Side-chain swaps in an antibody Fv against a winged helix-turn-helix protein

The target was a winged helix-turn-helix domain-containing protein from Chloroflexota, or possibly one domain of it: MARKANKNELQRLDDAIGSQPGHKSGFWARRFGWSREKTNRHLTTLNDEGFLYFEDDRGGLHPFDPDE

The starting Fv, with its heavy chain (HC) and light chain (LC) each numbered sequentially, was: VH: QVQLQQSAAELARPGASVKMSCKASGYIFTMFNIHWIKQRPGQGLEWIGYIFAYKDSIEYNQKFRDKTTLTADKSSSTAYMQLSSLTSEDSAVYYCARKALFFNVFAYWGQGTLVTVSA VL: QAVVTQESALTTSPGETVTLTCRSSTGAIDDDDYVNWVQEKPDHLFTGLIGGNFIRMPGVPARFSGSLIGDKAALTITGAQTEDEAIYFCALLIDDVRVFGGGTKLTVL

Structure prediction before any mutation:
């Protein structure tokens, strides 16, 4: 339950950021019904697993590819 | 450990130019903007602009557009700021700063480069 | 143009709770403004404390918290300590310009 649900939530967040870049983490928290703290943990987990993002000056999240 | 190491203090005359550096280490340089911030004695902080090496993009505060030139060297992980046509108003400490991974906060700062413009 | 206003100075004592505020001339500060708070200690030592209005940076003591109060952003130090004596800046993005407040000098006596 917990581990599988977390994997699904992580994948949903990554897919959403990739398809709609430029939204702040608070936007994603509201869209998925998560607290700011939970959203931060998911972003950190994604980053630790190699799914990299950059944050634009407005705080919007975008996929980052270090090879470009 | 994220580190931003800035170049040494500059003493210049009015009308001259100076170029200072900000060498980054401990992270993927192209992943983050490098911001530049001015602090004059007895005054607060002024945002000058940023350079984003990943997209080769630069944003200036319009106030500083004619005063400053931002560049970066990806191979040395170094950002540069040049101040031109110096006046006494340019005497200040200049910082480079990088934001945290998330939440748009200036988490990491260089130690500052003091620029003194005197006749 | 846009001005971000902070108290110029505040005095508190060790163990007391103190709240610093941050106001934008352009309107109420809300959940999407992502106010950040930065601490300047002596010798131009700057560190980020709070981002996204509310989120403490790693290593920042739990006594620091960010909030929105009415139309303003706030930084609260619950149980202030003598090492908290510093200048505190808030900043937010207004019309593509990162605007800093004038800074609050906090004295802890």
């Amino acid at each position: 339950m917990a581990r599988k649900a977390n994997k699904n939530e992580l994948q949903r967040l990554d897919d959403a950021i990739g398809s709609q870049p430029g939204h702040k983490s608070g936007f994603w928290a509201r869209r998925f019904g998560w607290s700011r703290e939970k959203t931060n943990r998911h972003l950190t987990t994604l980053n630790d697993e190699g799914f990299l993002y950059f944050e634009d000056d407005r705080g919007g999240l975008h996929p980052f590819d270090p090879d470009e | 450990q994220v580190q931003l190491q800035q170049s040494a203090a500059e003493l210049a005359r009015p009308g001259a130019s100076v170029k200072m550096s900000c060498k980054a280490s401990g992270y993927i340089f192209t992943m983050f903007n490098i911001h530049w911030i001015k602090q004059r004695p007895g005054q607060g902080l002024e945002w000058i602009g940023y350079i984003f090496a990943y997209k080769d993009s630069i944003e200036y505060n319009q106030k500083f557009r004619d005063k400053t030139t931002l560049t970066a060297d990806k191979s040395s992980s170094t950002a540069y700021m040049q101040l031109s046509s110096l006046t006494s108003e340019d005497s200040a400490v200049y910082y480079c700063a990088r934001k945290a991974l998330f939440f748009n906060v200036f988490a990491y700062w260089g130690q500052g480069t003091l620029v003194t413009v005197s006749a | 143009q846009a001005v971000v206003t902070q108290e110029s100075a505040l005095t508190t004592s060790p163990g007391e709770t103190v709240t610093l505020t941050c106001r934008s001339s352009t309107g109420a500060i809300d959940d999407d403004d992502y106010v950040n708070w930065v601490q300047e200690k002596p010798d131009h030592l700057f560190t980020g404390l709070i981002g996204g209005n509310f989120i403490r940076m790693p290593g920042v003591p739990a006594r620091f918290s960010g909030s929105l109060i009415g139309d303003k952003a706030a930084l609260t130090i619950t149980g202030a300590q003598t090492e908290d004596e510093a200048i505190y800046f808030c900043a937010l993005l207004i019309d593509d310009v990162r605007v800093f407040g004038g800074g609050t000098k906090l004295t802890v006596l």

Every structure and outcome described here came from computational prediction, not from experiment.

1. Once LC I55L was adopted, the binder was predicted to hold the target far more tightly. The starting design, with isoleucine at this CDR-L2 position, had no reliable placement on the target. LC Leu55 settled against the target's helical residues Arg36 and Glu37. Leucine branches one carbon farther from the backbone and may have fitted their aliphatic stems better, though there were no earlier contacts to compare. This variant became the parent.

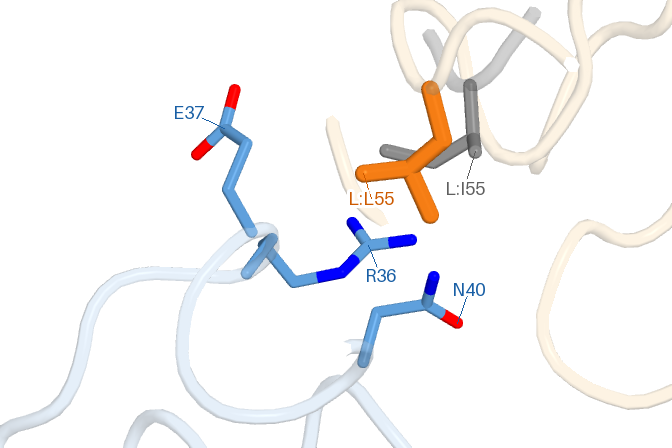
LC I55L beside target Arg36, Glu37 and Asn40, with the old side chain gray, the new one orange and target residues blue. Here and below, any dashes link polar atoms that lie close in one sampled model; the discussion ignores those that don't recur across predictions.

2. When HC L101F and LC Y34N were applied together, predicted binding fell steeply. In CDR-H3, HC Phe101 added target Tyr53 and Leu61 to the leucine's contact with Glu55, but neighbouring HC Phe102 lost Asn47 and Tyr53. In CDR-L1, LC Tyr34 had lain against target Lys24 and Arg36 and hydrogen-bonded to the Gly26 backbone, whereas asparagine made no lasting contact. Crowding in one loop or loss of the ring in the other could have been responsible. The parent was kept.

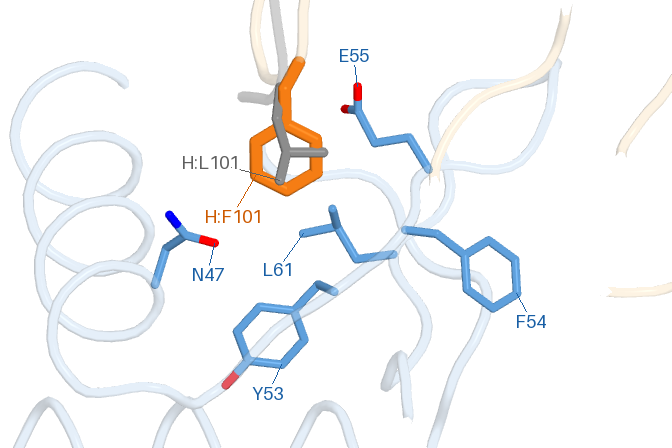
HC L101F with target Asn47, Tyr53, Glu55 and Leu61.

3. For modelled binding to the target, HC M31R was very harmful. Arginine in CDR-H1 touched target Leu52 and Phe64, just as methionine had. Elsewhere, however, HC Ile28 left target Phe64, HC Lys55 left Phe54, and HC Leu101 left Glu55. A charged group at this nonpolar patch may have disturbed the surrounding packing. The methionine stayed.

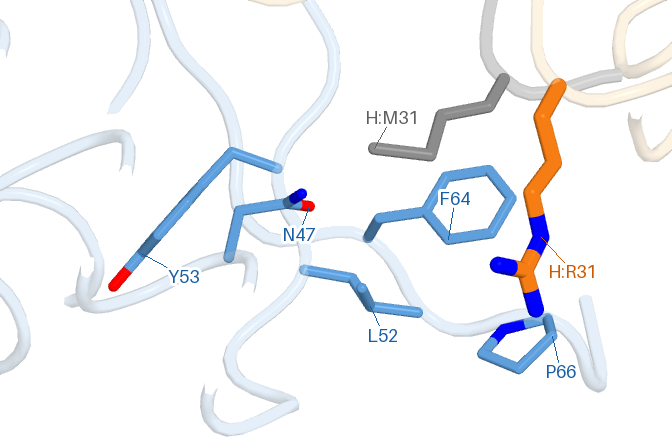
HC M31R near target Leu52, Tyr53 and Phe64.

4. Applied to the parent, HC L101Q was predicted to be detrimental to binding. Glutamine traded the leucine's packing on target Glu55 for a hydrogen bond to the Tyr53 backbone. HC Phe102 also lost target Tyr53, and LC Phe54 lost Glu37. The new bond apparently did not repay the lost packing in this setting, and the swap was dropped.

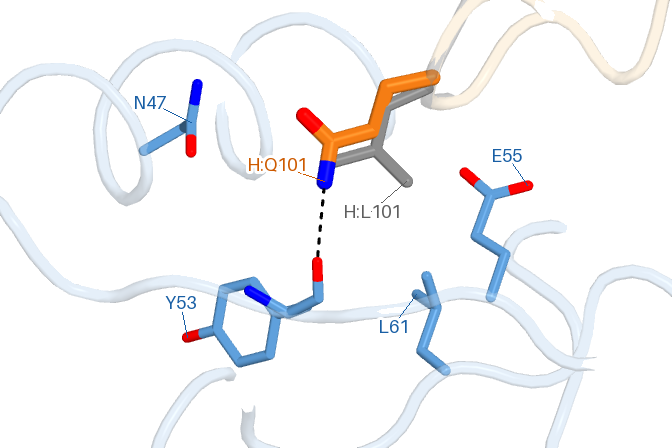
HC L101Q with target Asn47, Tyr53, Glu55 and Leu61.

5. For HC Y54D, the prediction flagged a large loss of affinity. The CDR-H2 tyrosine had rested against target Phe54, Phe64 and Glu68 and hydrogen-bonded to that glutamate. With aspartate, the binder could no longer be placed with confidence. A short carboxylate offers little to aromatic neighbours and would repel Glu68, which probably explained the result. The parent was unchanged.

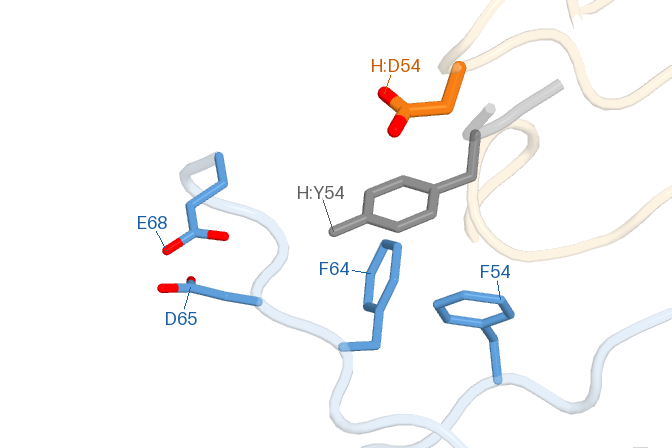
HC Y54D among target Phe54, Phe64 and Glu68.

6. With HC L101Q and LC Y34D both in place, the binder was expected to bind about as before. HC Gln101 hydrogen-bonded to target Asn47 and the Tyr53 backbone instead of packing on Glu55. LC Asp34 replaced the tyrosine's contacts with a salt bridge to target Lys24, while LC Asp31 lost its bridges to Arg30 and Arg36. Since glutamine alone had been unfavourable, the aspartate seemed to compensate here. The pair did not displace the parent.

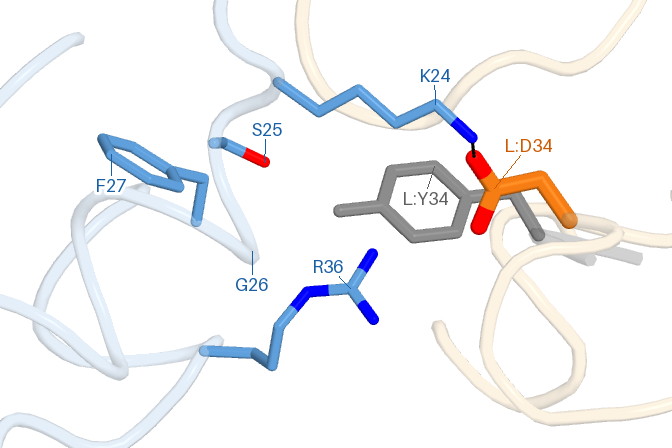
LC Y34D facing target Lys24, Gly26 and Arg36.

7. When HC F52Y and LC L55Y were combined, computed binding dropped sharply. HC Tyr52 packed on target Phe54 as the phenylalanine had, but HC Tyr54 and HC Lys55 both lost that ring. LC Tyr55 gave up the leucine's hold on target Arg36 and Glu37 to contact and hydrogen-bond with Asn40. Either larger side chain might have shifted the fit, and neither was retained.

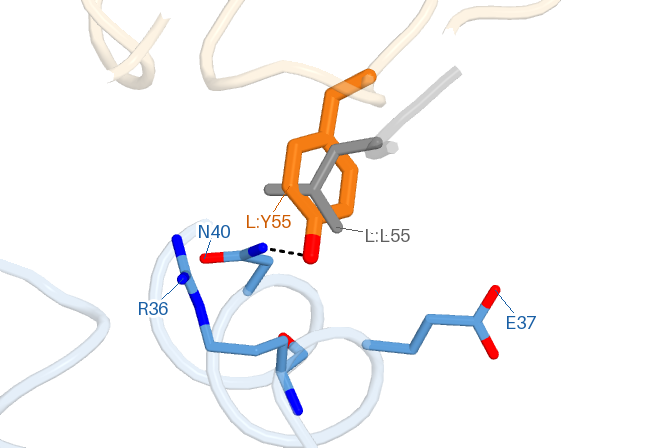
LC L55Y beside target Arg36, Glu37 and Asn40.

8. For predicted binding, the pairing of HC N104R and LC L93R was beneficial. Neither original residue had made steady contact. HC Arg104, in CDR-H3, formed a salt bridge with target Glu55 and lay against Gly59. LC Arg93, in CDR-L3, packed along target Asp57 and Arg58, making a salt bridge and a backbone hydrogen bond with Asp57. HC Tyr50 and LC Arg98 also engaged that aspartate. Long cationic side chains plausibly suited this acidic stretch, though their separate shares were unknown. Both entered the parent.

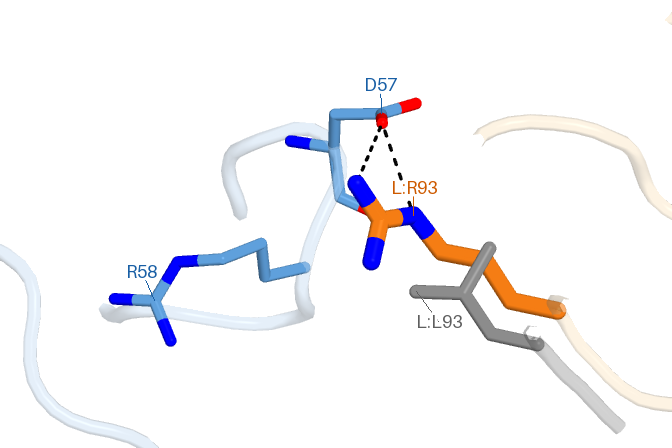
LC L93R with target Asp57 and Arg58.

9. Introduced alone, HC N33Y was predicted to improve binding. The CDR-H1 asparagine had no stable partner, whereas tyrosine reached target Asp56 and Asp57 and hydrogen-bonded to the Asp57 backbone. Its added reach apparently outweighed a rearrangement in which LC Arg93 lost its packing and backbone bond to target Asp57, and LC Arg98 exchanged its salt bridge there for packing. The variant became the parent.

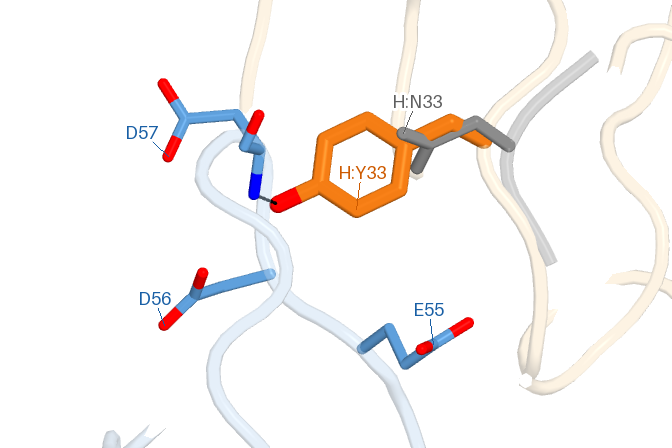
HC N33Y next to target Glu55, Asp56 and Asp57.

10. HC K55L was flagged as making little difference to predicted affinity. The CDR-H2 lysine had only grazed target Phe54. Leucine packed against it, and LC Arg93 regained its bond to the target Asp57 backbone. These additions brought no evident benefit, perhaps because HC position 55 lay at the edge of the aromatic patch. The lysine remained.

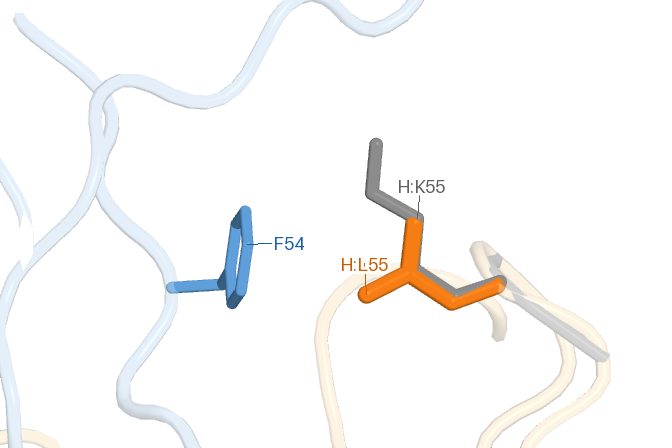
HC K55L beside target Phe54.

11. Once HC Y33A and HC R104Y were adopted together, the binder was modelled as binding more tightly. Alanine surrendered the tyrosine's contacts with target Asp56 and Asp57. HC Tyr104 replaced the arginine's salt bridge with packing on target Glu55, stayed against Gly59, and hydrogen-bonded to the backbones of Ser25 and Gly59. HC Phe102 gained a backbone bond to target Asn40. Linking distant parts of the target sequence through one ring may have outweighed the losses, but neither swap was tested alone. Both were carried forward.

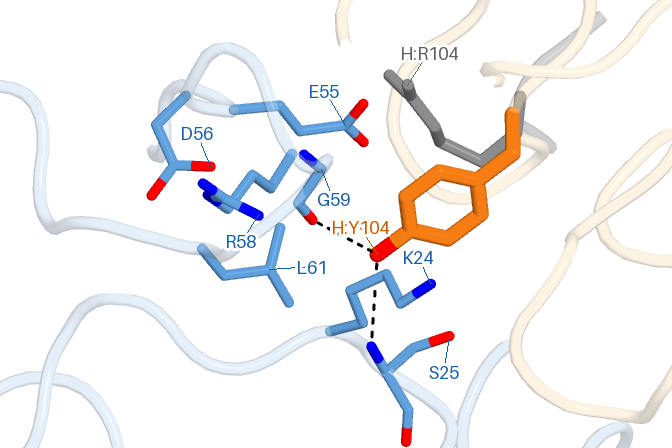
HC R104Y with target Ser25, Glu55 and Gly59.

12. When HC M31K and LC Y34D were applied, predicted binding went down steeply. HC Lys31 kept target Phe64 and hydrogen-bonded to Asn47, but lost the methionine's contact with Leu52. LC Asp34 formed salt bridges with target Lys24 and Arg36 in place of the tyrosine's packing and Gly26 backbone bond. The earlier result with HC M31R cast suspicion on the lysine, although the aspartate could also have contributed. The parent stood.

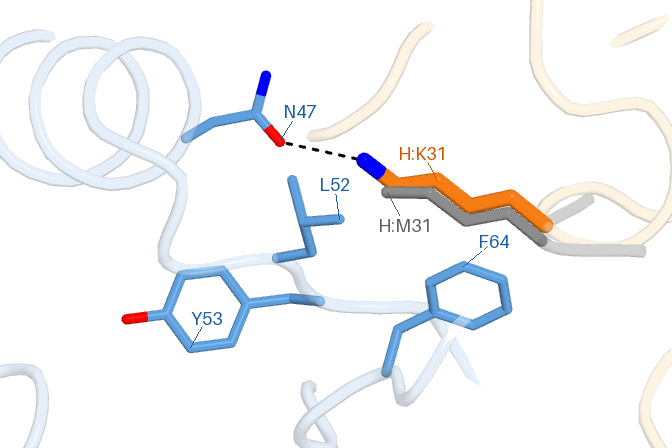
HC M31K near target Asn47, Leu52 and Phe64.

13. For computed binding, HC A100R was inconsequential. Alanine and arginine alike made only glancing contact with target Glu55 from this CDR-H3 position. No salt bridge formed, suggesting that the added charge was not placed to use the nearby acid. The alanine was kept.

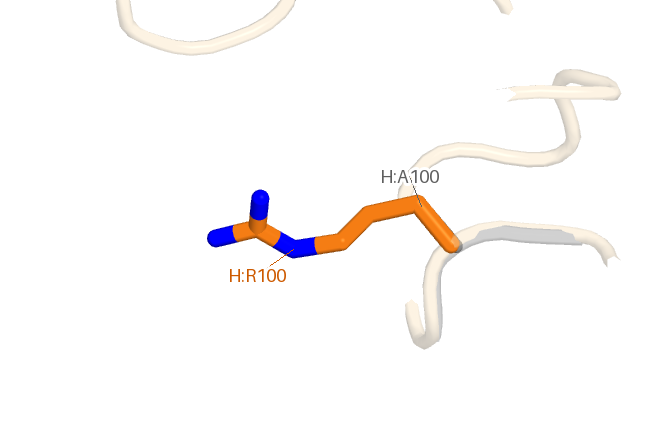
HC A100R, with no target residue close enough to be drawn.

14. Applied jointly, LC F54I and LC L55M were predicted to be neutral for binding. LC Ile54 kept target Arg36 but lost the phenylalanine's contact with Glu37. LC Met55 picked up Glu37 while retaining the leucine's current partners, target Arg36 and Asn40. The two CDR-L2 residues thus still covered the same helical surface, which probably explained the even result. The parent was retained.

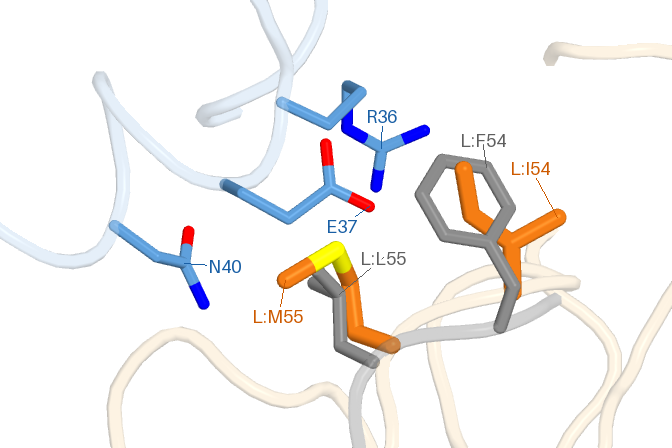
LC L55M and LC F54I against target Arg36, Glu37 and Asn40.

15. For HC Y104F with LC Y34E, the prediction flagged a large affinity loss. Lacking the hydroxyl, HC Phe104 lost the bonds to the target Ser25 and Gly59 backbones and held no steady contact at all. LC Glu34 exchanged the tyrosine's packing and backbone bond for a salt bridge to target Lys24. HC Glu59 also came close to the like-charged target Asp57. Both tyrosines may have served as anchors, but the blame could not be divided. Neither swap was kept.

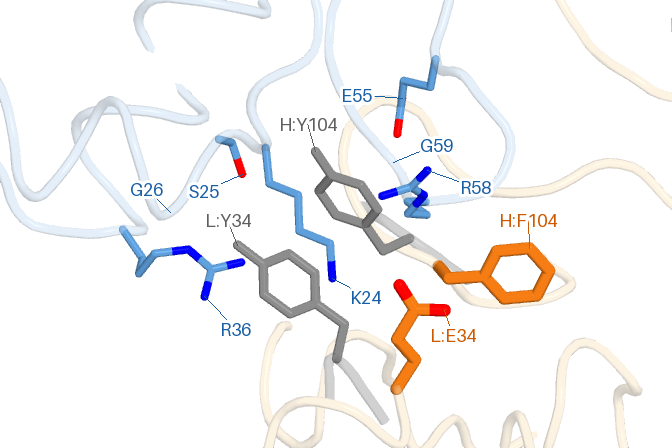
LC Y34E and HC Y104F with target Lys24, Ser25, Arg36, Glu55 and Gly59.

16. With LC G52A adopted, the binder was expected to bind much as before. Both glycine and alanine merely brushed target Arg36 from CDR-L2, although LC Tyr34 gained a hydrogen bond to that arginine. The extra methyl group appeared to be tolerated without being useful, and the glycine stayed.

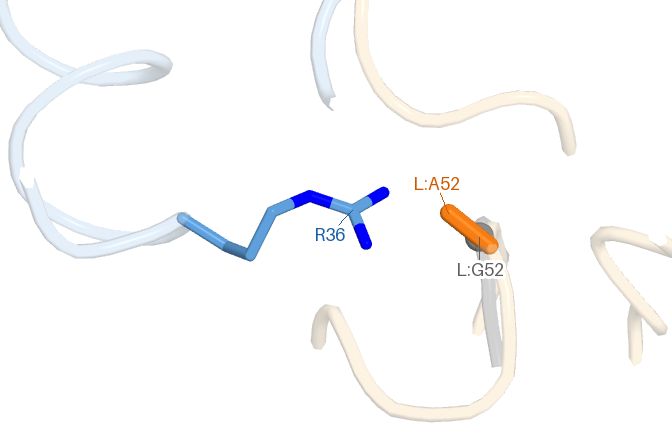
LC G52A beside target Arg36.

17. When HC Y104T was applied, predicted binding went down. Threonine hydrogen-bonded to target Glu55, but lost the tyrosine's packing on Glu55 and Gly59 and its bonds to the Ser25 and Gly59 backbones. HC Phe102 also lost its backbone bond to target Asn40. A hydroxyl on so short a side chain presumably could not span the site. The parent was kept.

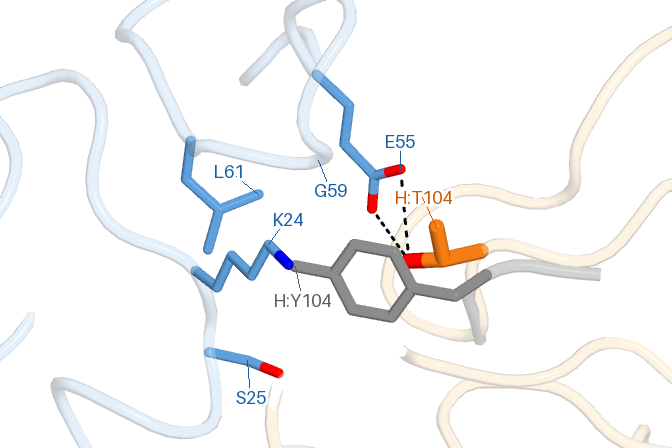
HC Y104T with target Ser25, Glu55 and Gly59.

The best design was variant 11, which differed from the start by HC N33A, HC N104Y, LC I55L and LC L93R. It had a confidently modelled interface and was predicted to bind far better than the starting Fv.

Its sequence was: VH: QVQLQQSAAELARPGASVKMSCKASGYIFTMFAIHWIKQRPGQGLEWIGYIFAYKDSIEYNQKFRDKTTLTADKSSSTAYMQLSSLTSEDSAVYYCARKALFFYVFAYWGQGTLVTVSA VL: QAVVTQESALTTSPGETVTLTCRSSTGAIDDDDYVNWVQEKPDHLFTGLIGGNFLRMPGVPARFSGSLIGDKAALTITGAQTEDEAIYFCALRIDDVRVFGGGTKLTVL

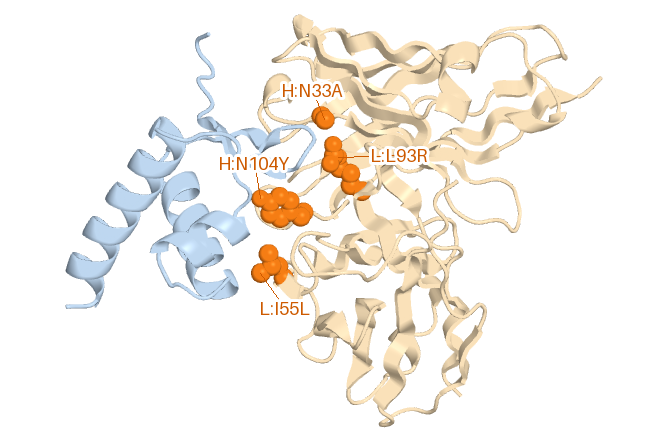
The whole final complex, with the target pale blue, the binder pale orange and side chains that differ from the start shown as orange spheres.

The predictions favoured nonpolar and aromatic cover for target Leu52, Phe54 and Phe64, supplied by HC Ile28, Met31, Phe52 and Tyr54, the last also bonding to target Glu68. At the centre, HC Leu101 lay on target Glu55, and HC Phe102, never itself swapped, packed among target Leu43, Thr44, Asn47, Tyr53 and Leu61. Tyrosine was preferred at HC 104, probably because it combined reach with a hydroxyl for the target backbone.

On the light chain, the predictions favoured leucine over isoleucine at LC 55, against the target's Arg36 helix, with methionine tolerated alongside LC Ile54. Target Asp57 was met by LC Arg93, LC Arg98 and HC Tyr50, and target Arg30 by LC Asp32. Tyrosine was the safest choice at LC 34, although replacements came only in pairs and aspartate seemed helpful in one.

The changes to avoid, on these predictions, were an acid at HC 54, a positive charge at HC 31, a lone swap to glutamine at HC 101 and a short side chain at HC 104. Swaps at the marginal positions HC 55, HC 100 and LC 52 offered little, and a new salt bridge or hydrogen bond was no assurance of a predicted gain when it came at the cost of packing.